Mutating an antibody Fv against a DUF2922 protein

The surface covered by this antibody consists of one face of a helix, the neighboring strands and the loops around them. It is largely hydrophobic, with a glutamate near one end of the helix and a lysine at the other. It belongs to a DUF2922 domain-containing protein from Bacillota.

Target sequence: MSKSLVMSFFNEQGKKTSIKVENVKEGITDLEVKNAMTAIIAKNVFTSKSGDLKSIDAAHILDSSTTELQVK

Starting Fv: VH: QVQLVQSGAEVKKPGASVKVSCKASGYTFFLAEINWVRQAPGQGLEWMGWIFPYFGMTDYAQKVQGRVTMTADTSTSTAYMDLRSLRSDDTAVYYCARARFTDRGQIMDVWGQGTTVTVSS VL: DIVMTQTPLSLSVTPGQPASISCKSSQSIPPGSPSNNLYWYLQKPGQPPQLLIYEISNRFSGVPDRFSGSGSGTDFTLKISRVEAEDVGIYYCMQTHGSTATFGQGTKVEIK

Predicted structure:
Amino acid sequence: MSKSLVMSFFNEQGKKTSIKVENVKEGITDLEVKNAMTAIIAKNVFTSKSGDLKSIDAAHILDSSTTELQVK
Amino acid sequence: QVQLVQSGAEVKKPGASVKVSCKASGYTFFLAEINWVRQAPGQGLEWMGWIFPYFGMTDYAQKVQGRVTMTADTSTSTAYMDLRSLRSDDTAVYYCARARFTDRGQIMDVWGQGTTVTVSS
Amino acid sequence: DIVMTQTPLSLSVTPGQPASISCKSSQSIPPGSPSNNLYWYLQKPGQPPQLLIYEISNRFSGVPDRFSGSGSGTDFTLKISRVEAEDVGIYYCMQTHGSTATFGQGTKVEIK
Repeated sequence: MSKSLVMSFFNEQGKKTSIKVENVKEGITDLEVKNAMTAIIAKNVFTSKSGDLKSIDAAHILDSSTTELQVK
Repeated sequence: QVQLVQSGAEVKKPGASVKVSCKASGYTFFLAEINWVRQAPGQGLEWMGWIFPYFGMTDYAQKVQGRVTMTADTSTSTAYMDLRSLRSDDTAVYYCARARFTDRGQIMDVWGQGTTVTVSS
Repeated sequence: DIVMTQTPLSLSVTPGQPASISCKSSQSIPPGSPSNNLYWYLQKPGQPPQLLIYEISNRFSGVPDRFSGSGSGTDFTLKISRVEAEDVGIYYCMQTHGSTATFGQGTKVEIK
């Protein structure tokens, strides 16, 4: 099982863009994510294809698992 | 509880390098910046730079640009500050501090205990 | 590039009396910017610095209400309405500008 953090932003042109952090650990809090997204915007850490990140849209955890099938 | 625990004191000769560690616990390390601040004996605080651990993104104070590298290992929740080409005026206590961005600005709210680096011939 | 100038550099205060520390920046701080802001830190003897004031006038958690910050533009002030023995130390203003920060040179506060 693996977990990914997906942070979604609106850019300068009003388009959504996302940053995905793979293989995150348990115990991430809403406040920690909000603070990180605020820092990413304020420090201008990423530039999207259609401009700088402007505001927070949403965030979520993707929880994925793989089941091996017996095909041999 | 949030803690930052730094490596022990170092004595170096001019021209050498020093690497100070800062181990974090009690929060999600990769989601918060680590700042480095130093203080020469009898002097004020001097901001050196920051790192955003997951992305490896950094910015450095002009005075140390070119001589400092800040890194982070997210698997061990440890930040590092590597200062090269040491001079006697690099003698200082080096602090790491966690910075959080809130809707009301950046705050350095948790500080390490400090690491004394002495550079002498 | 930014210079933060504190006055006075040293202050000796009778217990219970007020103290005032000025911080002047070489570059104006626009209101409401999360990346361009003004802070006050206290470093007590033998300790790492601790945050007192953020965003010019907001007290950090656990900071007594005898501490207050004010100012705008390039001129900022930290006031202690009644200095106590536990307030001894060096007070620093700090400005953030974009992704960088600059401390003032510090003001040592002592008790007479």

All structures and binding changes here came from computation, and none was measured. Residues are numbered sequentially along each chain, without an antibody numbering scheme. Each round mutated the best design so far, called the parent, and was compared with it.

Round 1 made heavy-chain F52->S in CDR-H2. The variant looked like a worse binder than the parent in the prediction. The phenylalanine had rested against A36 and I40 on the target helix, and with serine the antibody could not be placed reliably. A small polar side chain probably left that greasy patch uncovered, and the mutation was dropped.

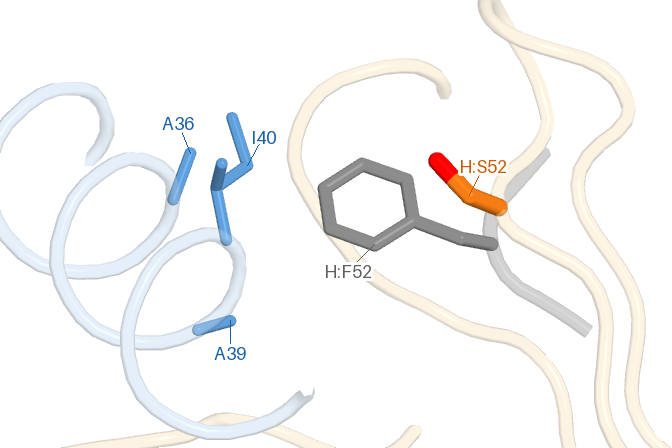
Heavy-chain F52->S beside target A36, A39 and I40, with the old side chain in gray, the new one in orange and target residues in blue. The close-ups each come from a single predicted structure, whose polar contacts are dashed; some don't hold up in repeat predictions, and the text doesn't count them.

Round 2 made heavy-chain R100->V in CDR-H3. Relative to the parent, it was predicted to favor complex formation. Arginine and valine both only grazed target N35, so the contacts do not explain the gain. The valine was carried forward.

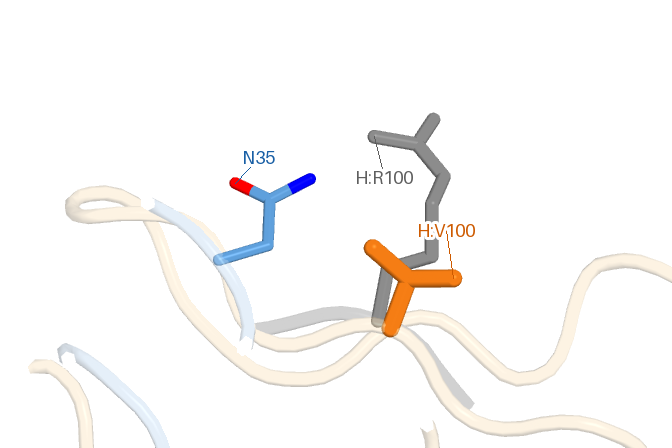
Heavy-chain R100->V near target N35.

Round 3 made heavy-chain M57->S in CDR-H2. With it, the antibody was predicted to bind more tightly. Serine kept methionine's contact with target V45, while heavy-chain W50 now reached that valine too and heavy-chain F52 picked up target A39. The shorter side chain may have given the nearby rings room to settle. This variant became the parent.

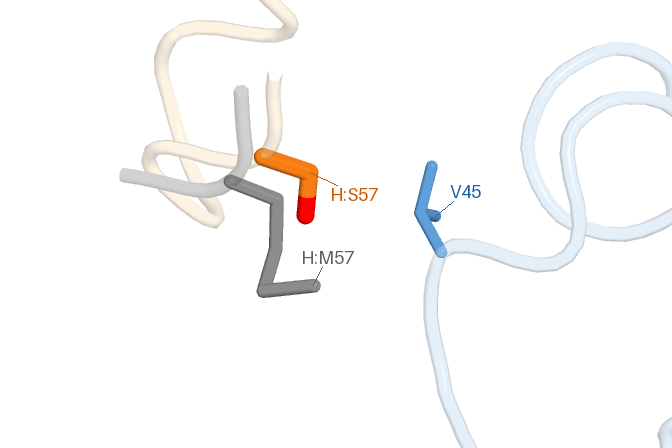
Heavy-chain M57->S next to target V45.

Round 4 made heavy-chain F30->I in CDR-H1. The modelled variant looked like neither a better nor a worse binder than the parent. The ring had lain against target V21 and V24, whereas isoleucine only brushed V21. Elsewhere, heavy-chain L31 lost contact with target E32, and heavy-chain Y54 gained a hydrogen bond to the backbone of target K20. These shifts may have cancelled out, and the parent stayed.

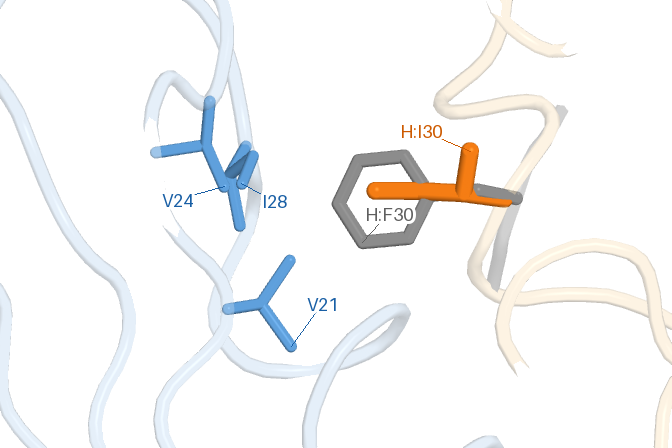
Heavy-chain F30->I with target V21, V24 and I28.

Round 5 combined heavy-chain L31->F, F52->W and R104->D with light-chain F60->D. Relative to the parent, the set was predicted to strongly disfavor complex formation, and no dependable bound arrangement emerged. Heavy-chain L31, in CDR-H1, had nestled among target L5, E32, V33 and A36, and heavy-chain F52 against target A39 and I40. The other positions, in CDR-H3 and CDR-L2, had made no lasting contact. Larger rings may have crowded the helix, although the added negative charges could also have mattered. None was kept.

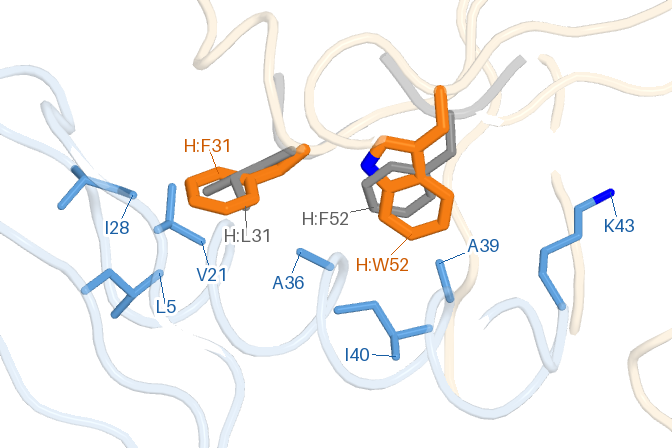
Heavy-chain L31->F and F52->W among target residues including L5, A36, A39 and I40.

Round 6 made heavy-chain T28->K in CDR-H1. With it, the antibody was expected to bind far less tightly. Threonine had hydrogen-bonded to target E32 through both its backbone and its side chain, and the lysine variant could not be positioned with confidence. Lysine beside a glutamate sounds attractive, but a long, flexible side chain probably could not reproduce the close geometry of threonine's hydroxyl. The threonine stayed.

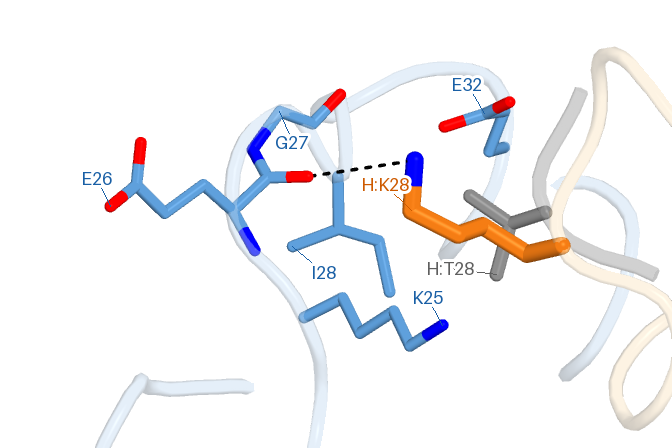
Heavy-chain T28->K near target K25, G27, I28 and E32.

Round 7 combined heavy-chain F30->L and Y54->I with light-chain G98->N and S99->G. In the model, this variant looked like a better binder than the parent. Heavy-chain L30 held on to target V21 but gave up V24. In CDR-H2, heavy-chain I54 kept tyrosine's contact with target V21 and added M7, extending the hydrophobic cover across the strands.

In CDR-L3, both original light-chain residues had only skimmed target K43. The new N98 made no consistent contact, while G99 formed a backbone hydrogen bond to that lysine, perhaps helped by glycine's flexibility. Either region could have supplied the gain, and all four mutations passed into the new parent.

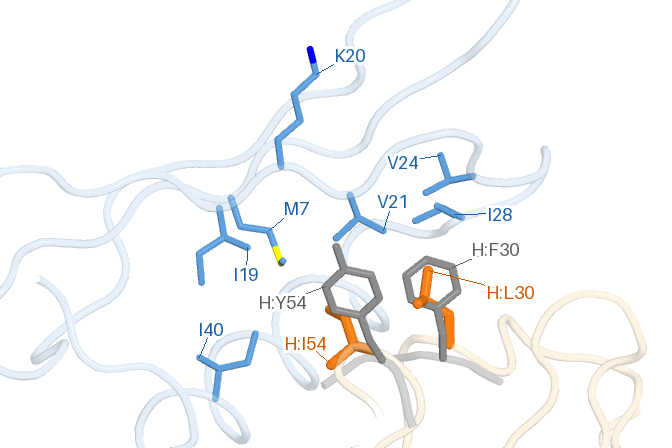
Heavy-chain Y54->I and F30->L with target residues including M7, I19, V21 and V24.

Round 8 made heavy-chain E33->D in CDR-H1. Relative to the parent, it seemed to leave predicted complex formation unaffected. The shorter acid preserved the salt bridge to target K43 and also pressed against that residue. Heavy-chain L31 gained contact with target I28, and heavy-chain F52 with target K43. Either acid apparently suited the lysine, and the parent kept its glutamate.

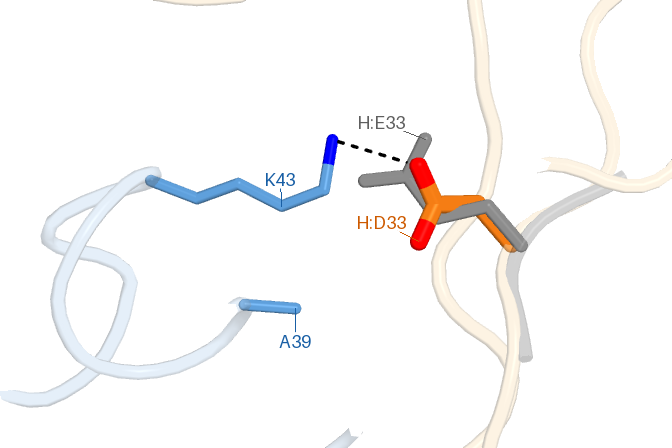
Heavy-chain E33->D beside target A39 and K43.

Round 9 combined heavy-chain T28->V, L31->T, F52->I and F101->G. With these, the antibody was computed to bind far less tightly, and its placement became uncertain. All four original residues had met the target helix, with F101 of CDR-H3 spanning target T38, A39, A42 and K43. The mutations removed the hydroxyl that bonded to target E32 and much of the nonpolar bulk along the helix. That probably explained the drop, though no single mutation could be blamed, and the set was discarded.

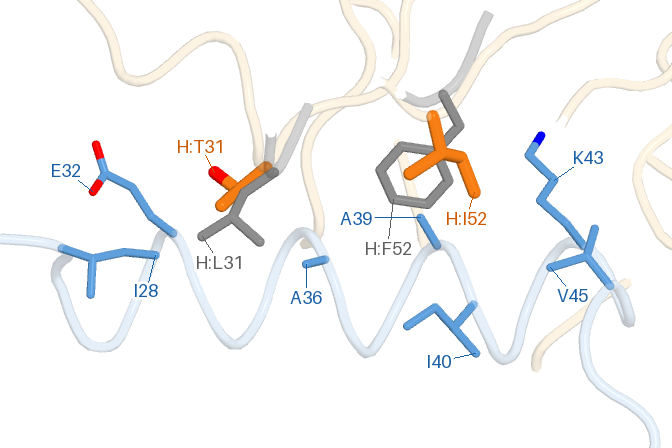
Heavy-chain L31->T and F52->I facing target residues including E32, A36, A39 and I40.

Round 10 made heavy-chain F101->W. The variant looked on par with the parent in predicted binding. Tryptophan covered target T38, A39, A42 and K43 just as phenylalanine had, and heavy-chain E33 added packing against that lysine. The site seemed to have room for a larger ring without rewarding it, so phenylalanine remained.

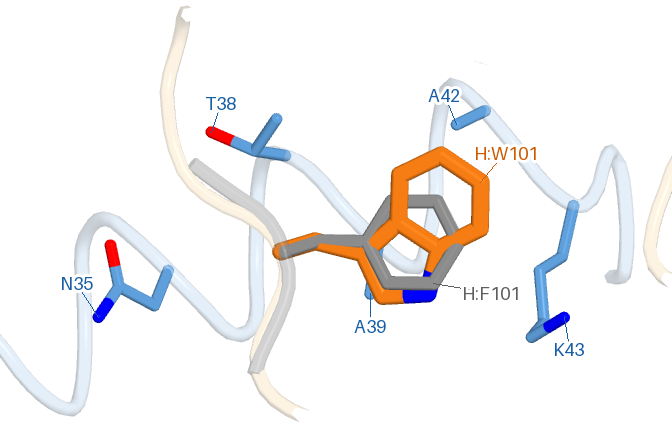
Heavy-chain F101->W against target T38, A39, A42 and K43.

Round 11 combined heavy-chain A32->S, E33->D and S57->N with light-chain G99->S. With these, the modelled antibody appeared to bind about as tightly as the parent. On the heavy chain, position 32 in CDR-H1 still had no stable contact, aspartate maintained the salt bridge to target K43, and asparagine touched target V45 as lightly as the parent's serine did.

Light-chain S99 lost the backbone hydrogen bond and only grazed target A42 and K43. Meanwhile, heavy-chain F52 reached target K43 and light-chain P34 reached target T38. The lost bond may have been minor, or offset by this packing. The parent was retained.

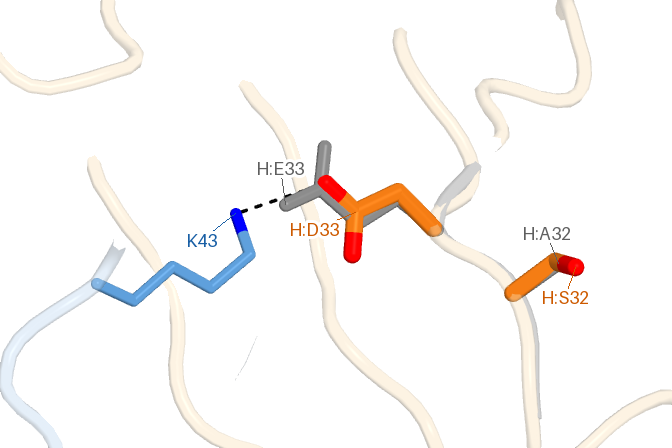
Heavy-chain E33->D and A32->S with target K43.

Round 12 combined heavy-chain Y27->F, T28->P, F101->T and T102->S. Relative to the parent, they were computed to heavily disfavor complex formation. In CDR-H1, position 27 lost its faint contact with target E32. Proline, which has neither a backbone NH nor a hydroxyl, still lay against target I28 and E32 but made no hydrogen bonds to them.

In CDR-H3, T101 reached only target T38 and A39, while position 102 continued to brush target N35 and T38. Despite some new contacts elsewhere, heavy-chain L31 slipped off target E32 and V33, and heavy-chain F52 off target A36. The missing hydrogen bonds may have loosened the grip on the helix, but this round did not isolate them. The set was rejected.

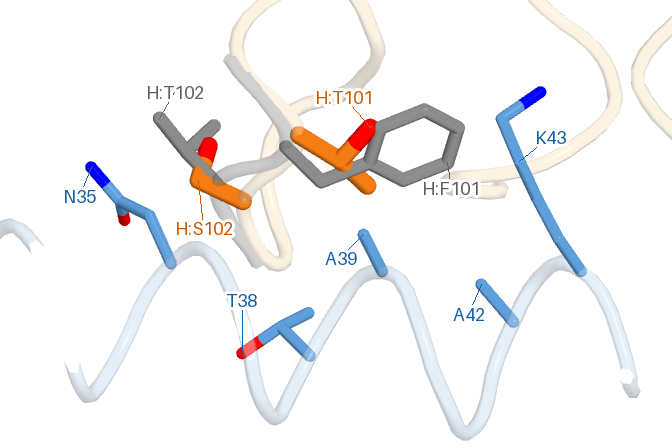
Heavy-chain F101->T and T102->S near target N35, T38, A39, A42 and K43.

Round 13 combined heavy-chain Y27->N, F55->M, F101->P and T102->M. The variant looked like a far worse binder in the prediction, which gave no trustworthy picture of the complex. Heavy-chain F55, in CDR-H2, had covered target I19, I40 and V45, and heavy-chain F101 had lain along the helix. The other positions had made only glancing contact. Losing the rings, or constraining CDR-H3 with proline, could have been responsible. The parent stood.

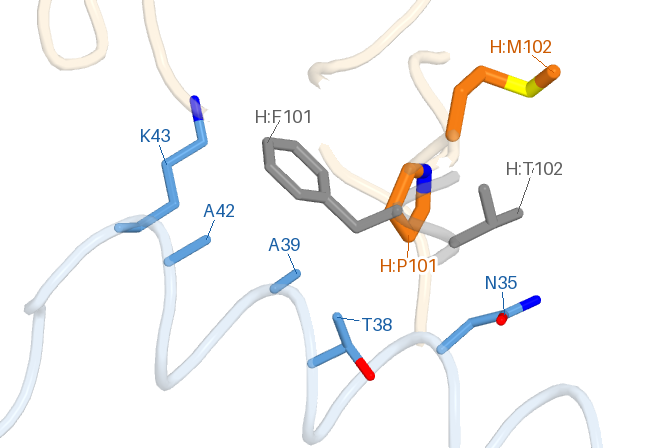
Heavy-chain F101->P and T102->M beside target N35, T38, A39, A42 and K43.

Round 14 made heavy-chain F101->L. Relative to the parent, it left computed complex formation essentially unchanged. Leucine kept contact with target T38 and A39 but fell short of A42 and K43, while heavy-chain E33 gained packing on that lysine. The ring therefore seemed dispensable, and the similarly shortened reach in round 12 was unlikely to explain that result alone. Leucine was not adopted.

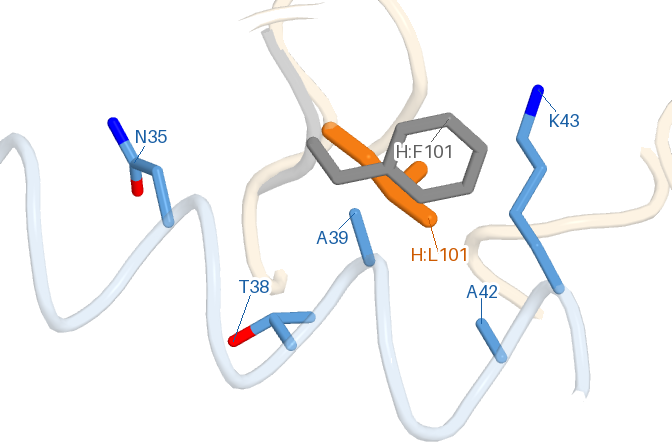
Heavy-chain F101->L with target T38, A39, A42 and K43.

Round 15 made light-chain S35->G in CDR-L1. With it, the antibody was predicted to bind about as tightly as before. Serine had scarcely reached target A42, and glycine made no persistent contact. This edge of the interface probably contributed little, and serine stayed.

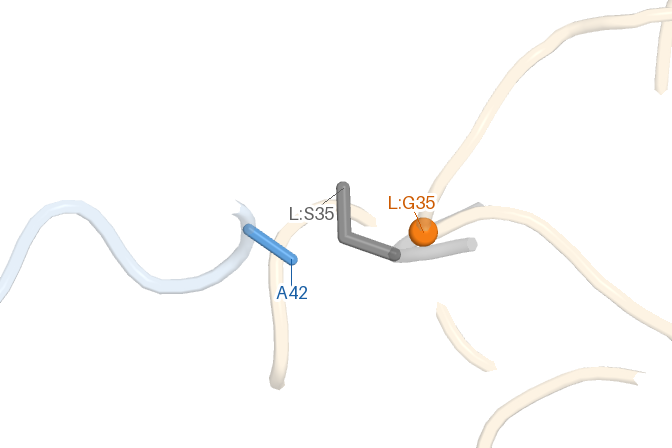
Light-chain S35->G near target A42.

Round 16 made heavy-chain L31->K. The modelled variant looked like a much worse binder than the parent. Leucine had fitted against target E32, V33 and A36, and with lysine no convincing complex was found. Burying a charge in this mostly nonpolar spot probably cost more than the nearby glutamate could repay. The leucine was kept.

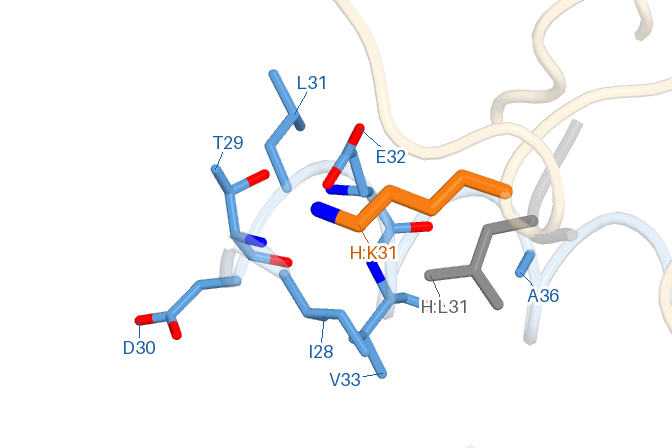
Heavy-chain L31->K, laid onto the parent's pose, with target residues including I28, E32, V33 and A36.

The best design overall came from round 7. It carried heavy-chain F30->L, Y54->I, M57->S and R100->V, plus light-chain G98->N and S99->G. It was predicted to bind far better than the start, with moderate confidence in the modelled interface.

Final Fv: VH: QVQLVQSGAEVKKPGASVKVSCKASGYTFLLAEINWVRQAPGQGLEWMGWIFPIFGSTDYAQKVQGRVTMTADTSTSTAYMDLRSLRSDDTAVYYCARAVFTDRGQIMDVWGQGTTVTVSS VL: DIVMTQTPLSLSVTPGQPASISCKSSQSIPPGSPSNNLYWYLQKPGQPPQLLIYEISNRFSGVPDRFSGSGSGTDFTLKISRVEAEDVGIYYCMQTHNGTATFGQGTKVEIK

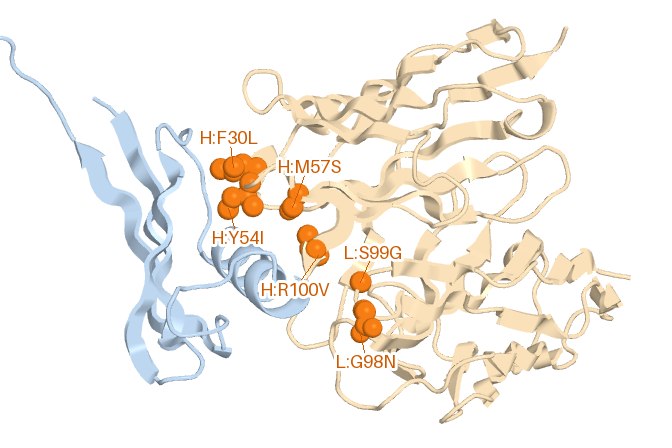
The whole final complex, with the target in pale blue, the binder in pale orange and side chains that differ from the start as orange spheres.

The predictions favored a binder that covered the target's hydrophobic face and met the charge at each end of the helix. On the heavy chain, that meant threonine at 28 to hydrogen-bond with target E32, and either acid at 33 to pair with target K43. Between them, heavy-chain L31 and F52 packed against the helix, with a sizeable hydrophobic residue at 101, where phenylalanine, tryptophan and leucine did about equally well. Heavy-chain W50 and F55 added aromatic contacts, though neither was tested alone.

The predictions also preferred serine to methionine at heavy-chain 57, and valine to arginine at 100. Aliphatic residues at heavy-chain 30 and 54, facing the strands, were favored as a package with light-chain N98 and G99. The clearest things to avoid were lysine at heavy-chain 28 or 31, serine at heavy-chain 52, and replacing several of the hydrophobic or hydrogen-bonding anchors on the helix at once.